Side-chain replacements in a minibinder against a DUF559 protein

The target is a bacterial DUF559 domain-containing protein.

Target sequence: MSASAIALQLFSKAGIPAVAEHKFHETRRWRFDYAWPRYRVALEVEGGVWTGGRHTRGKGFLGDVEKYNTAAAMGWRVLRCTPDTLLKFDTIKLIQATLAS

Starting binder sequence: MLSEEEILEELKEAAEYLELVIEIIKENPDLNAGIDFEEFKKAIEELKKDPKNAFKYLYYYYKDLKESSSSKLFKAALDEIEEVRELLKELEKQ

Modelled complex:
């Protein structure tokens, strides 16, 4: 079972079911790793192969800036974690606190 | 510095998280790292009932398994058990 599938199960069992790979923009191919669209909250997993590969390729960094600025302008609160923290209780507590605010 | 009530609430939440982890591992046997699910469940129930004595069970049981686990979920659970240990130390000072 992948870490993504485990995370979705964990979030669901914790009472905060997430939408994986959520498309938040009408025309751009931007997606959040996990989202709670009703609350406009998202969780992005940073680091590892994705961070190294994507951020070091130039376009990935500039695209990330535009993506997250656009999300903020649309009212999204984008949380960040790493692959090592994705499944930790602290991440669940952070999401729960954000959804309750 | 957390109050005694805040520490007890944190311990309750930690126990609930550990129960979720057990459920996922039970439903996905390929994640199993040699966990005795009945002993783990018993230890969590004791954590809720008698926090001061339950950590001895959790620590003793999982100390030997810590070096053999490769599952990210199981490692997250072990990290939370260490956080329970720190909370119990703080509770003893109260």
């Amino acid at each position: 079972m992948s870490a993504s599938a485990i995370a979705l199960q964990l979030f669901s069992k914790a009472g905060i079911p997430a939408v994986a790979e959520h498309k938040f923009h009408e025309t751009r191919r931007w997606r959040f790793d996990y989202a709670w669209p009703r609350y406009r909250v998202a969780l992005e997993v940073e680091g590892g192969v994705w961070t190294g590969g994507r951020h070091t390729r130039g376009k990935g960094f500039l695209g990330d800036v535009e993506k997250y600025n656009t999300a903020a302008a649309m009212g999204w609160r984008v949380l960040r974690c790493t692959p090592d923290t994705l499944l930790k209780f602290d991440t669940i507590k952070l999401i729960q606190a954000t959804l309750a605010s | 510095m957390l109050s005694e009530e805040e520490i007890l609430e944190e311990l309750k939440e930690a126990a609930e998280y550990l129960e979720l982890v057990i459920e996922i591992i039970k439903e996905n046997p390929d994640l199993n790292a040699g966990i005795d699910f009945e002993e783990f469940k018993k230890a969590i129930e004791e954590l809720k009932k008698d926090p001061k004595n339950a950590f001895k069970y959790l620590y003793y049981y999982y100390k030997d398994l810590k070096e053999s686990s490769s599952s990210k979920l199981f490692k997250a659970a072990l990290d939370e058990i260490e956080e329970v240990r720190e909370l119990l130390k703080e509770l003893e000072k109260q």

All structures and binding outcomes here are computed, and none has been measured.

Ala14, in the binder's first helix, only grazes target Phe89. What does p.Ala14Ser do?

Result: Computed binding goes up, and this design becomes the template, the best so far and the base for further replacements. Serine also just brushes Phe89, while binder Glu10 loses its salt bridge to target Lys93. These contacts do not explain the gain.

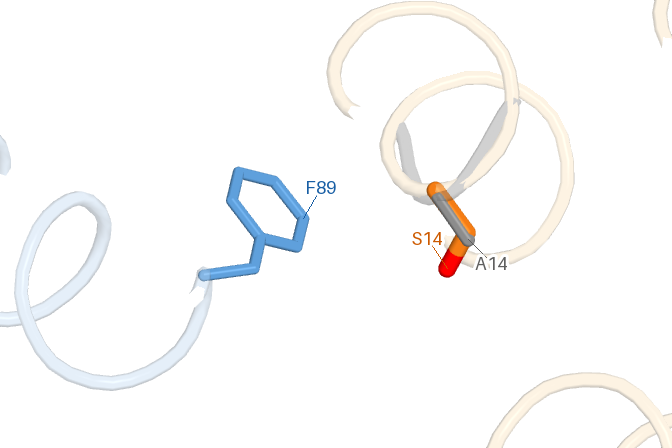
The p.Ala14Ser site beside target Phe89, with the old side chain gray, the new one orange and target residues blue. Each close-up shows one of several predicted models, with close polar atoms joined by dashes; the description keeps to bonds found in a majority of the models.

Glu80, in the binder's fourth helix, rests against target Phe89. How does the shorter acid of p.Glu80Asp fare?

Result: It is predicted to bind far worse, so the template stays. Aspartate still touches Phe89 and hydrogen bonds to its backbone, but binder Lys72 and Asp79 lose their salt bridges to target Asp84 and Lys88. Binder Glu83 also nears the similarly charged target Asp90. The shorter side chain may draw the helix out of position.

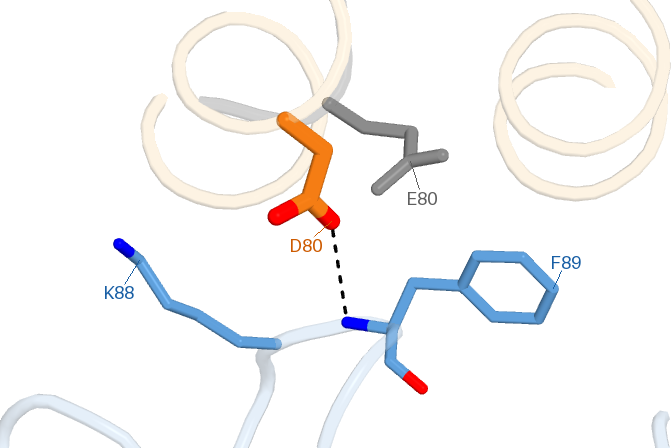
The p.Glu80Asp site with target Lys88 and Phe89.

Tyr59 and Tyr61, in the binder's third helix, have no lasting contact with the target. What follows from p.Tyr59Val with p.Tyr61Ala?

Result: The predicted effect is positive, and both replacements enter the template. Neither new residue engages the target, so the effect is presumably indirect, and neither can be credited alone.

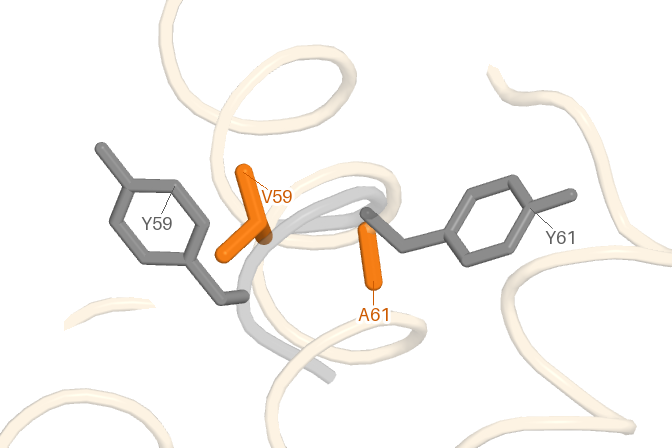
The p.Tyr59Val and p.Tyr61Ala sites, with no target residue near enough to draw.

In the fourth helix, binder Lys72 touches target Pro83 and pairs with Asp84, while binder Glu80 meets Phe89 near the acidic Asp90. What about p.Lys72Ala with p.Glu80Ser?

Result: The pair is computed to be strongly unfavorable and is dropped. Ala72 merely skims target Leu87, Ser80 has no steady partner, and binder Glu83 approaches target Asp90. The lost salt bridge and lost packing could both contribute.

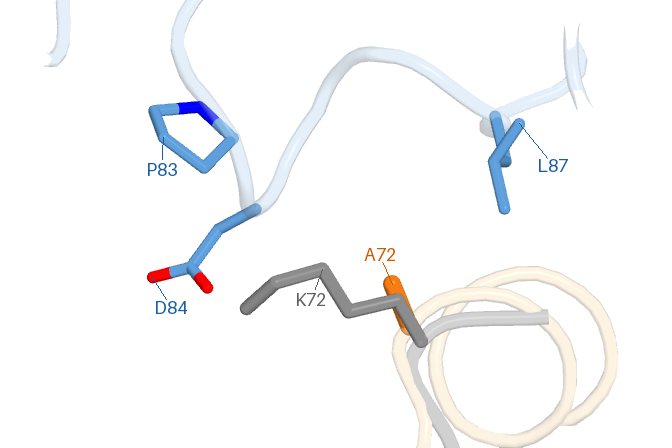
The p.Lys72Ala site with target Pro83, Asp84 and Leu87.

Binder Leu73, on the same helix, nestles against target Ile6 and Leu87. What happens with p.Leu73Tyr?

Result: Computed binding goes down sharply, and leucine stays. Tyrosine reaches target Ser2, Ala3 and Ile6 and hydrogen bonds to the Met1 backbone, but leaves Leu87. Binder Lys72 also loses its bridge to target Asp84. The ring is probably too bulky for leucine's place.

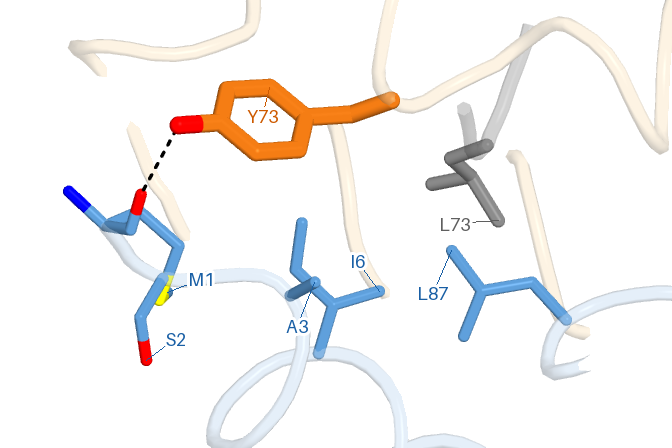
The p.Leu73Tyr site with target Met1, Ser2, Ala3, Ile6 and Leu87.

Glu10, in the binder's first helix, has no stable target contact in this template. Does reversing its charge with p.Glu10Lys matter?

Result: The replacement is predicted to be tolerated, with essentially no change, and is not kept. Lysine finds no regular partner either, which may be why the charge matters little.

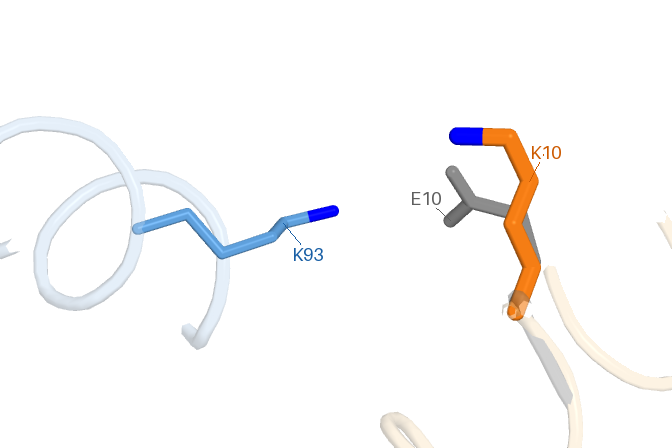
The p.Glu10Lys site with target Lys93.

Binder Tyr17, in the first helix, lies against target Leu10, Lys88, Phe89 and Ile92 and hydrogen bonds to the Leu87 backbone. Binder Leu31, in a loop, touches target Ile6. What do p.Tyr17Asn and p.Leu31Arg do together?

Result: They are predicted to be severely damaging and are discarded. The binder can no longer be placed reliably, so its new contacts are unknown. Losing hydrophobic packing at either site is a plausible cause.

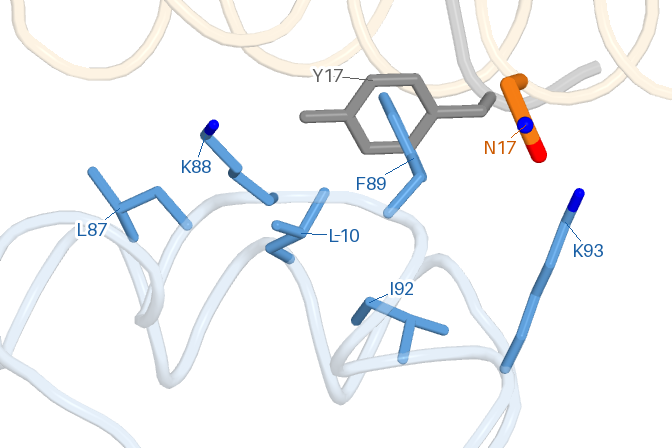
The p.Tyr17Asn site with target Leu10, Leu87, Lys88, Phe89, Ile92 and Lys93.

Ile24, in the binder's first helix, sits against target Gln9, Leu10 and Lys13, while binder Ser69, in a loop, makes no consistent contact. How does p.Ile24Val with p.Ser69Ala compare?

Result: This design is predicted to bind much worse, leaving the template unchanged. Valine keeps the same partners and Ala69 gains none, but binder Tyr17 loses touch with target Leu10. Looser packing or an altered loop might be responsible, though the contacts hardly account for so large a drop.

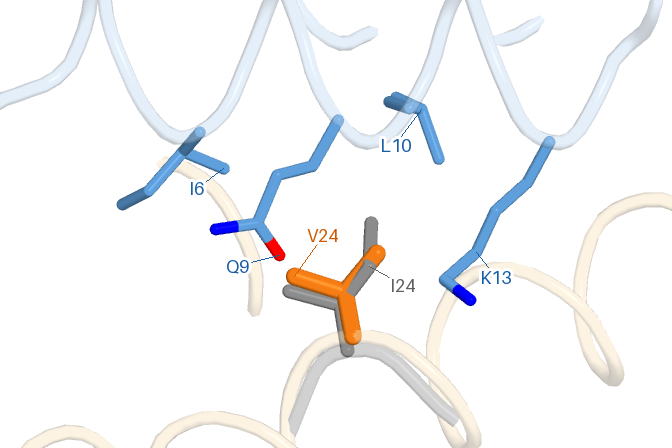
The p.Ile24Val site with target Ile6, Gln9, Leu10 and Lys13.

Binder Glu13 leans on target Phe89, a helical turn from binder Tyr17 with its broad packing and backbone hydrogen bond. What comes of p.Glu13Asp with p.Tyr17Glu?

Result: The predicted effect is strongly negative, and neither is kept. No trustworthy arrangement of the complex emerges. A carboxylate probably suits the tyrosine's largely nonpolar surroundings poorly, although this pair alone cannot assign the loss.

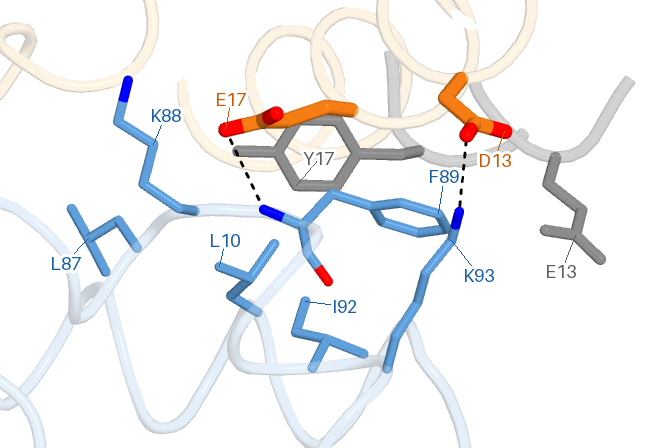
The p.Tyr17Glu and p.Glu13Asp sites with target residues including Leu10, Leu87, Phe89 and Ile92.

Asp30, in a binder loop, grazes target Met1, and binder Leu73 contacts target Ile6 and Leu87. What is the effect of p.Asp30Glu with p.Leu73Ser?

Result: Computed binding falls steeply, and the template stands. Glu30 remains marginal, Ser73 only brushes target Met1, Ile6 and Leu87, and binder Lys72 again loses its bridge to target Asp84. Alongside the tyrosine design, this suggests that position 73 needs a medium-sized hydrophobic side chain, though Glu30 may share responsibility.

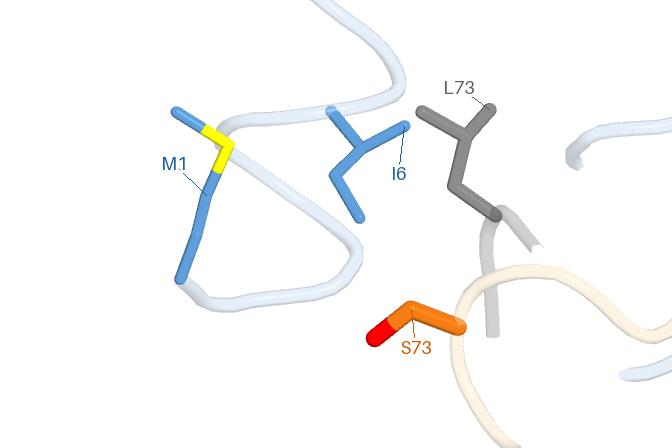
The p.Leu73Ser site with target Met1 and Ile6, the old binder overlaid on the new pose.

Binder Glu80 touches target Phe89 and lies close to Asp90. What does p.Glu80Ser do by itself?

Result: It is computed to be unfavorable and is set aside. Serine removes the like-charge pairing but appears too short to hold Phe89. The loss is smaller than when p.Lys72Ala accompanied it, which implies that binder Lys72 contributes too.

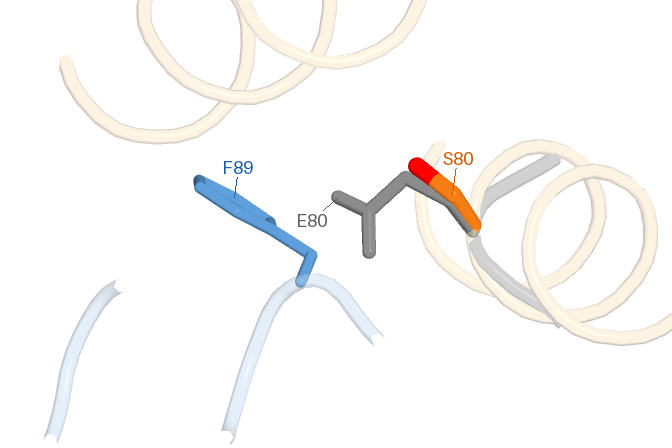
The p.Glu80Ser site with target Phe89.

Binder Glu13 rests on target Phe89 from the first helix. How does the longer, positive side chain of p.Glu13Arg fare?

Result: Computed binding stays about level, and glutamate remains. Arginine keeps Phe89, touches target Lys93 and hydrogen bonds to target Gln96. Placing a positive charge near lysine may offset those additions.

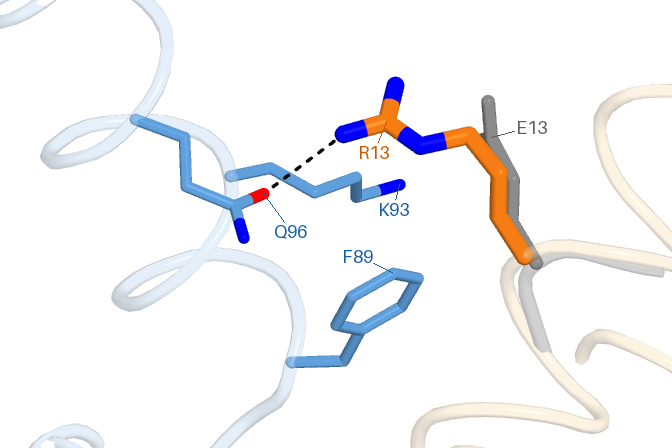
The p.Glu13Arg site with target Phe89, Lys93 and Gln96.

Consider again binder Glu80, against target Phe89 and near Asp90. What happens with the long, uncharged side chain of p.Glu80Met?

Result: The design is predicted to bind worse and is not adopted. Methionine retains Phe89 and removes the apparent repulsion, so the contacts leave the loss unexplained. Perhaps this site prefers a polar tip.

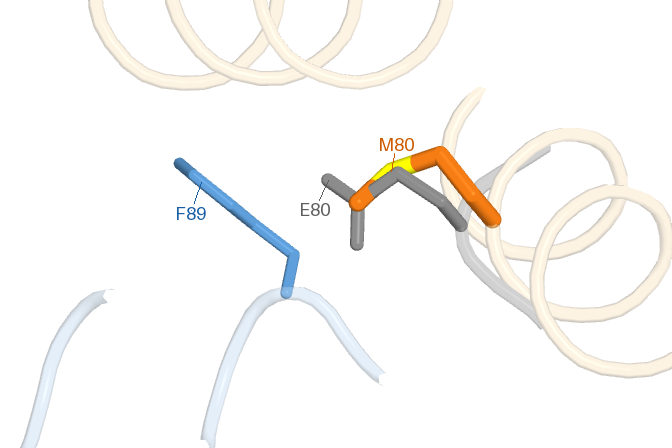
The p.Glu80Met site with target Phe89.

Binder Glu13 has target Phe89 as its partner. What does p.Glu13Asp do alone?

Result: The predicted effect is neutral, so the template is retained. Aspartate still reaches Phe89. This points to p.Tyr17Glu as the main cause of the earlier pair's large predicted loss.

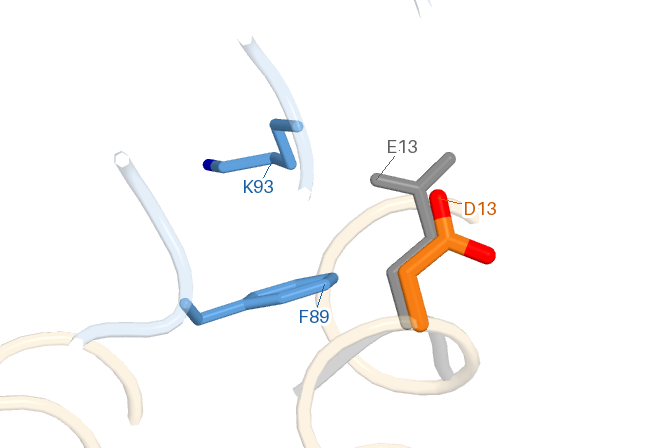
The p.Glu13Asp site with target Phe89 and Lys93.

Binder Glu80 holds its negative charge near target Asp90 while touching Phe89. What follows from p.Glu80Arg?

Result: It is predicted to be advantageous and joins the template. Arginine keeps Phe89 and forms a salt bridge with Asp90. Binder Glu10 now touches Phe89 and binder Glu13 pairs with target Lys93, although binder Tyr17 leaves target Leu10. Arginine probably offers a combination that glutamate, aspartate, serine and methionine lack: a long stem for the ring and a charged tip that complements the acid.

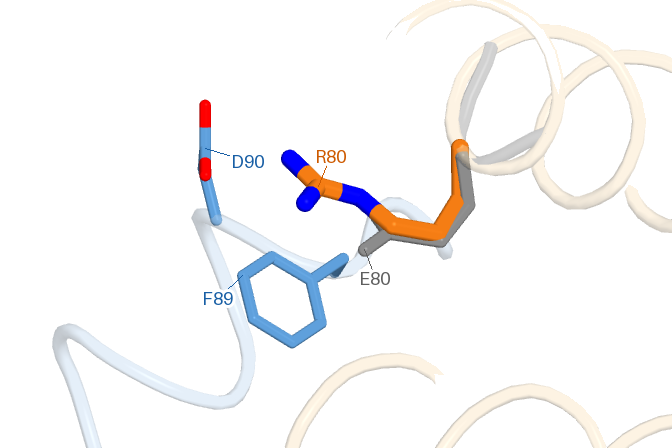
The p.Glu80Arg site with target Phe89 and Asp90.

Tyr60, in the binder's third helix, makes no sustained target contact. What does p.Tyr60Glu do?

Result: It is computed to be highly unfavorable, and tyrosine stays. Glu60 does not engage the target either, but contacts shift elsewhere. Binder Glu10, Leu20 and Lys72 lose their packing against target Phe89, Leu10 and Pro83, respectively. Binder Tyr17 regains target Leu10, and binder Glu83 nears target Asp90. Tyr60 may support the fold that positions the contacting helices.

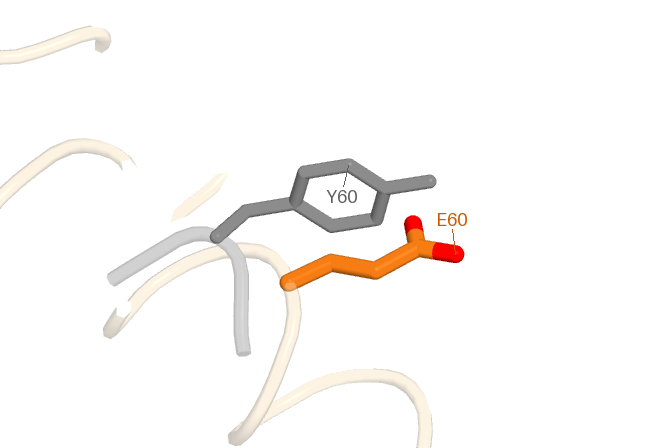
The p.Tyr60Glu site, with no target residue near enough to draw.

The best design overall carries p.Ala14Ser, p.Tyr59Val, p.Tyr61Ala and p.Glu80Arg. It is predicted to bind far better than the starting binder, and its interface is modelled with confidence.

Final binder sequence: MLSEEEILEELKESAEYLELVIEIIKENPDLNAGIDFEEFKKAIEELKKDPKNAFKYLVYAYKDLKESSSSKLFKAALDRIEEVRELLKELEKQ

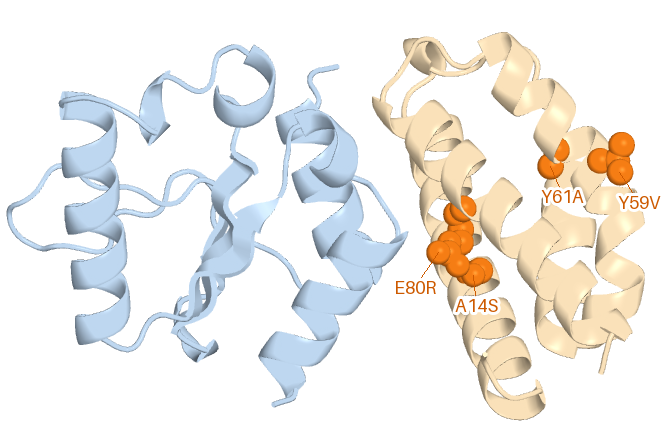
The final complex, with the target pale blue, the binder pale orange and side chains that differ from the start as orange spheres.

What does this target want from a binder? The predictions favor hydrophobic packing from the first and fourth helices, bordered by complementary charges. They favor an aromatic Tyr17 against target Lys88, Phe89 and Ile92, hydrogen bonded to the Leu87 backbone, and a medium-sized aliphatic Leu73 against target Ile6 and Leu87. Binder Leu20 and Ile24 cover target Leu10 and its neighbors. Among the charges, they favor Arg80 for target Phe89 and Asp90, and Lys72 for target Asp84. Binder Glu23 and Glu27 pair with target Lys13, though neither was varied, while binder positions 10 and 13 tolerate the replacements tried singly.

The predictions argue against small polar or acidic residues at binder position 17, tyrosine and probably serine at 73, and short or uncharged side chains at 80. Trimming Ile24 is suspect, though it was never tried alone. Away from the interface, they favor Val59 with Ala61, but disfavor an acid in place of Tyr60.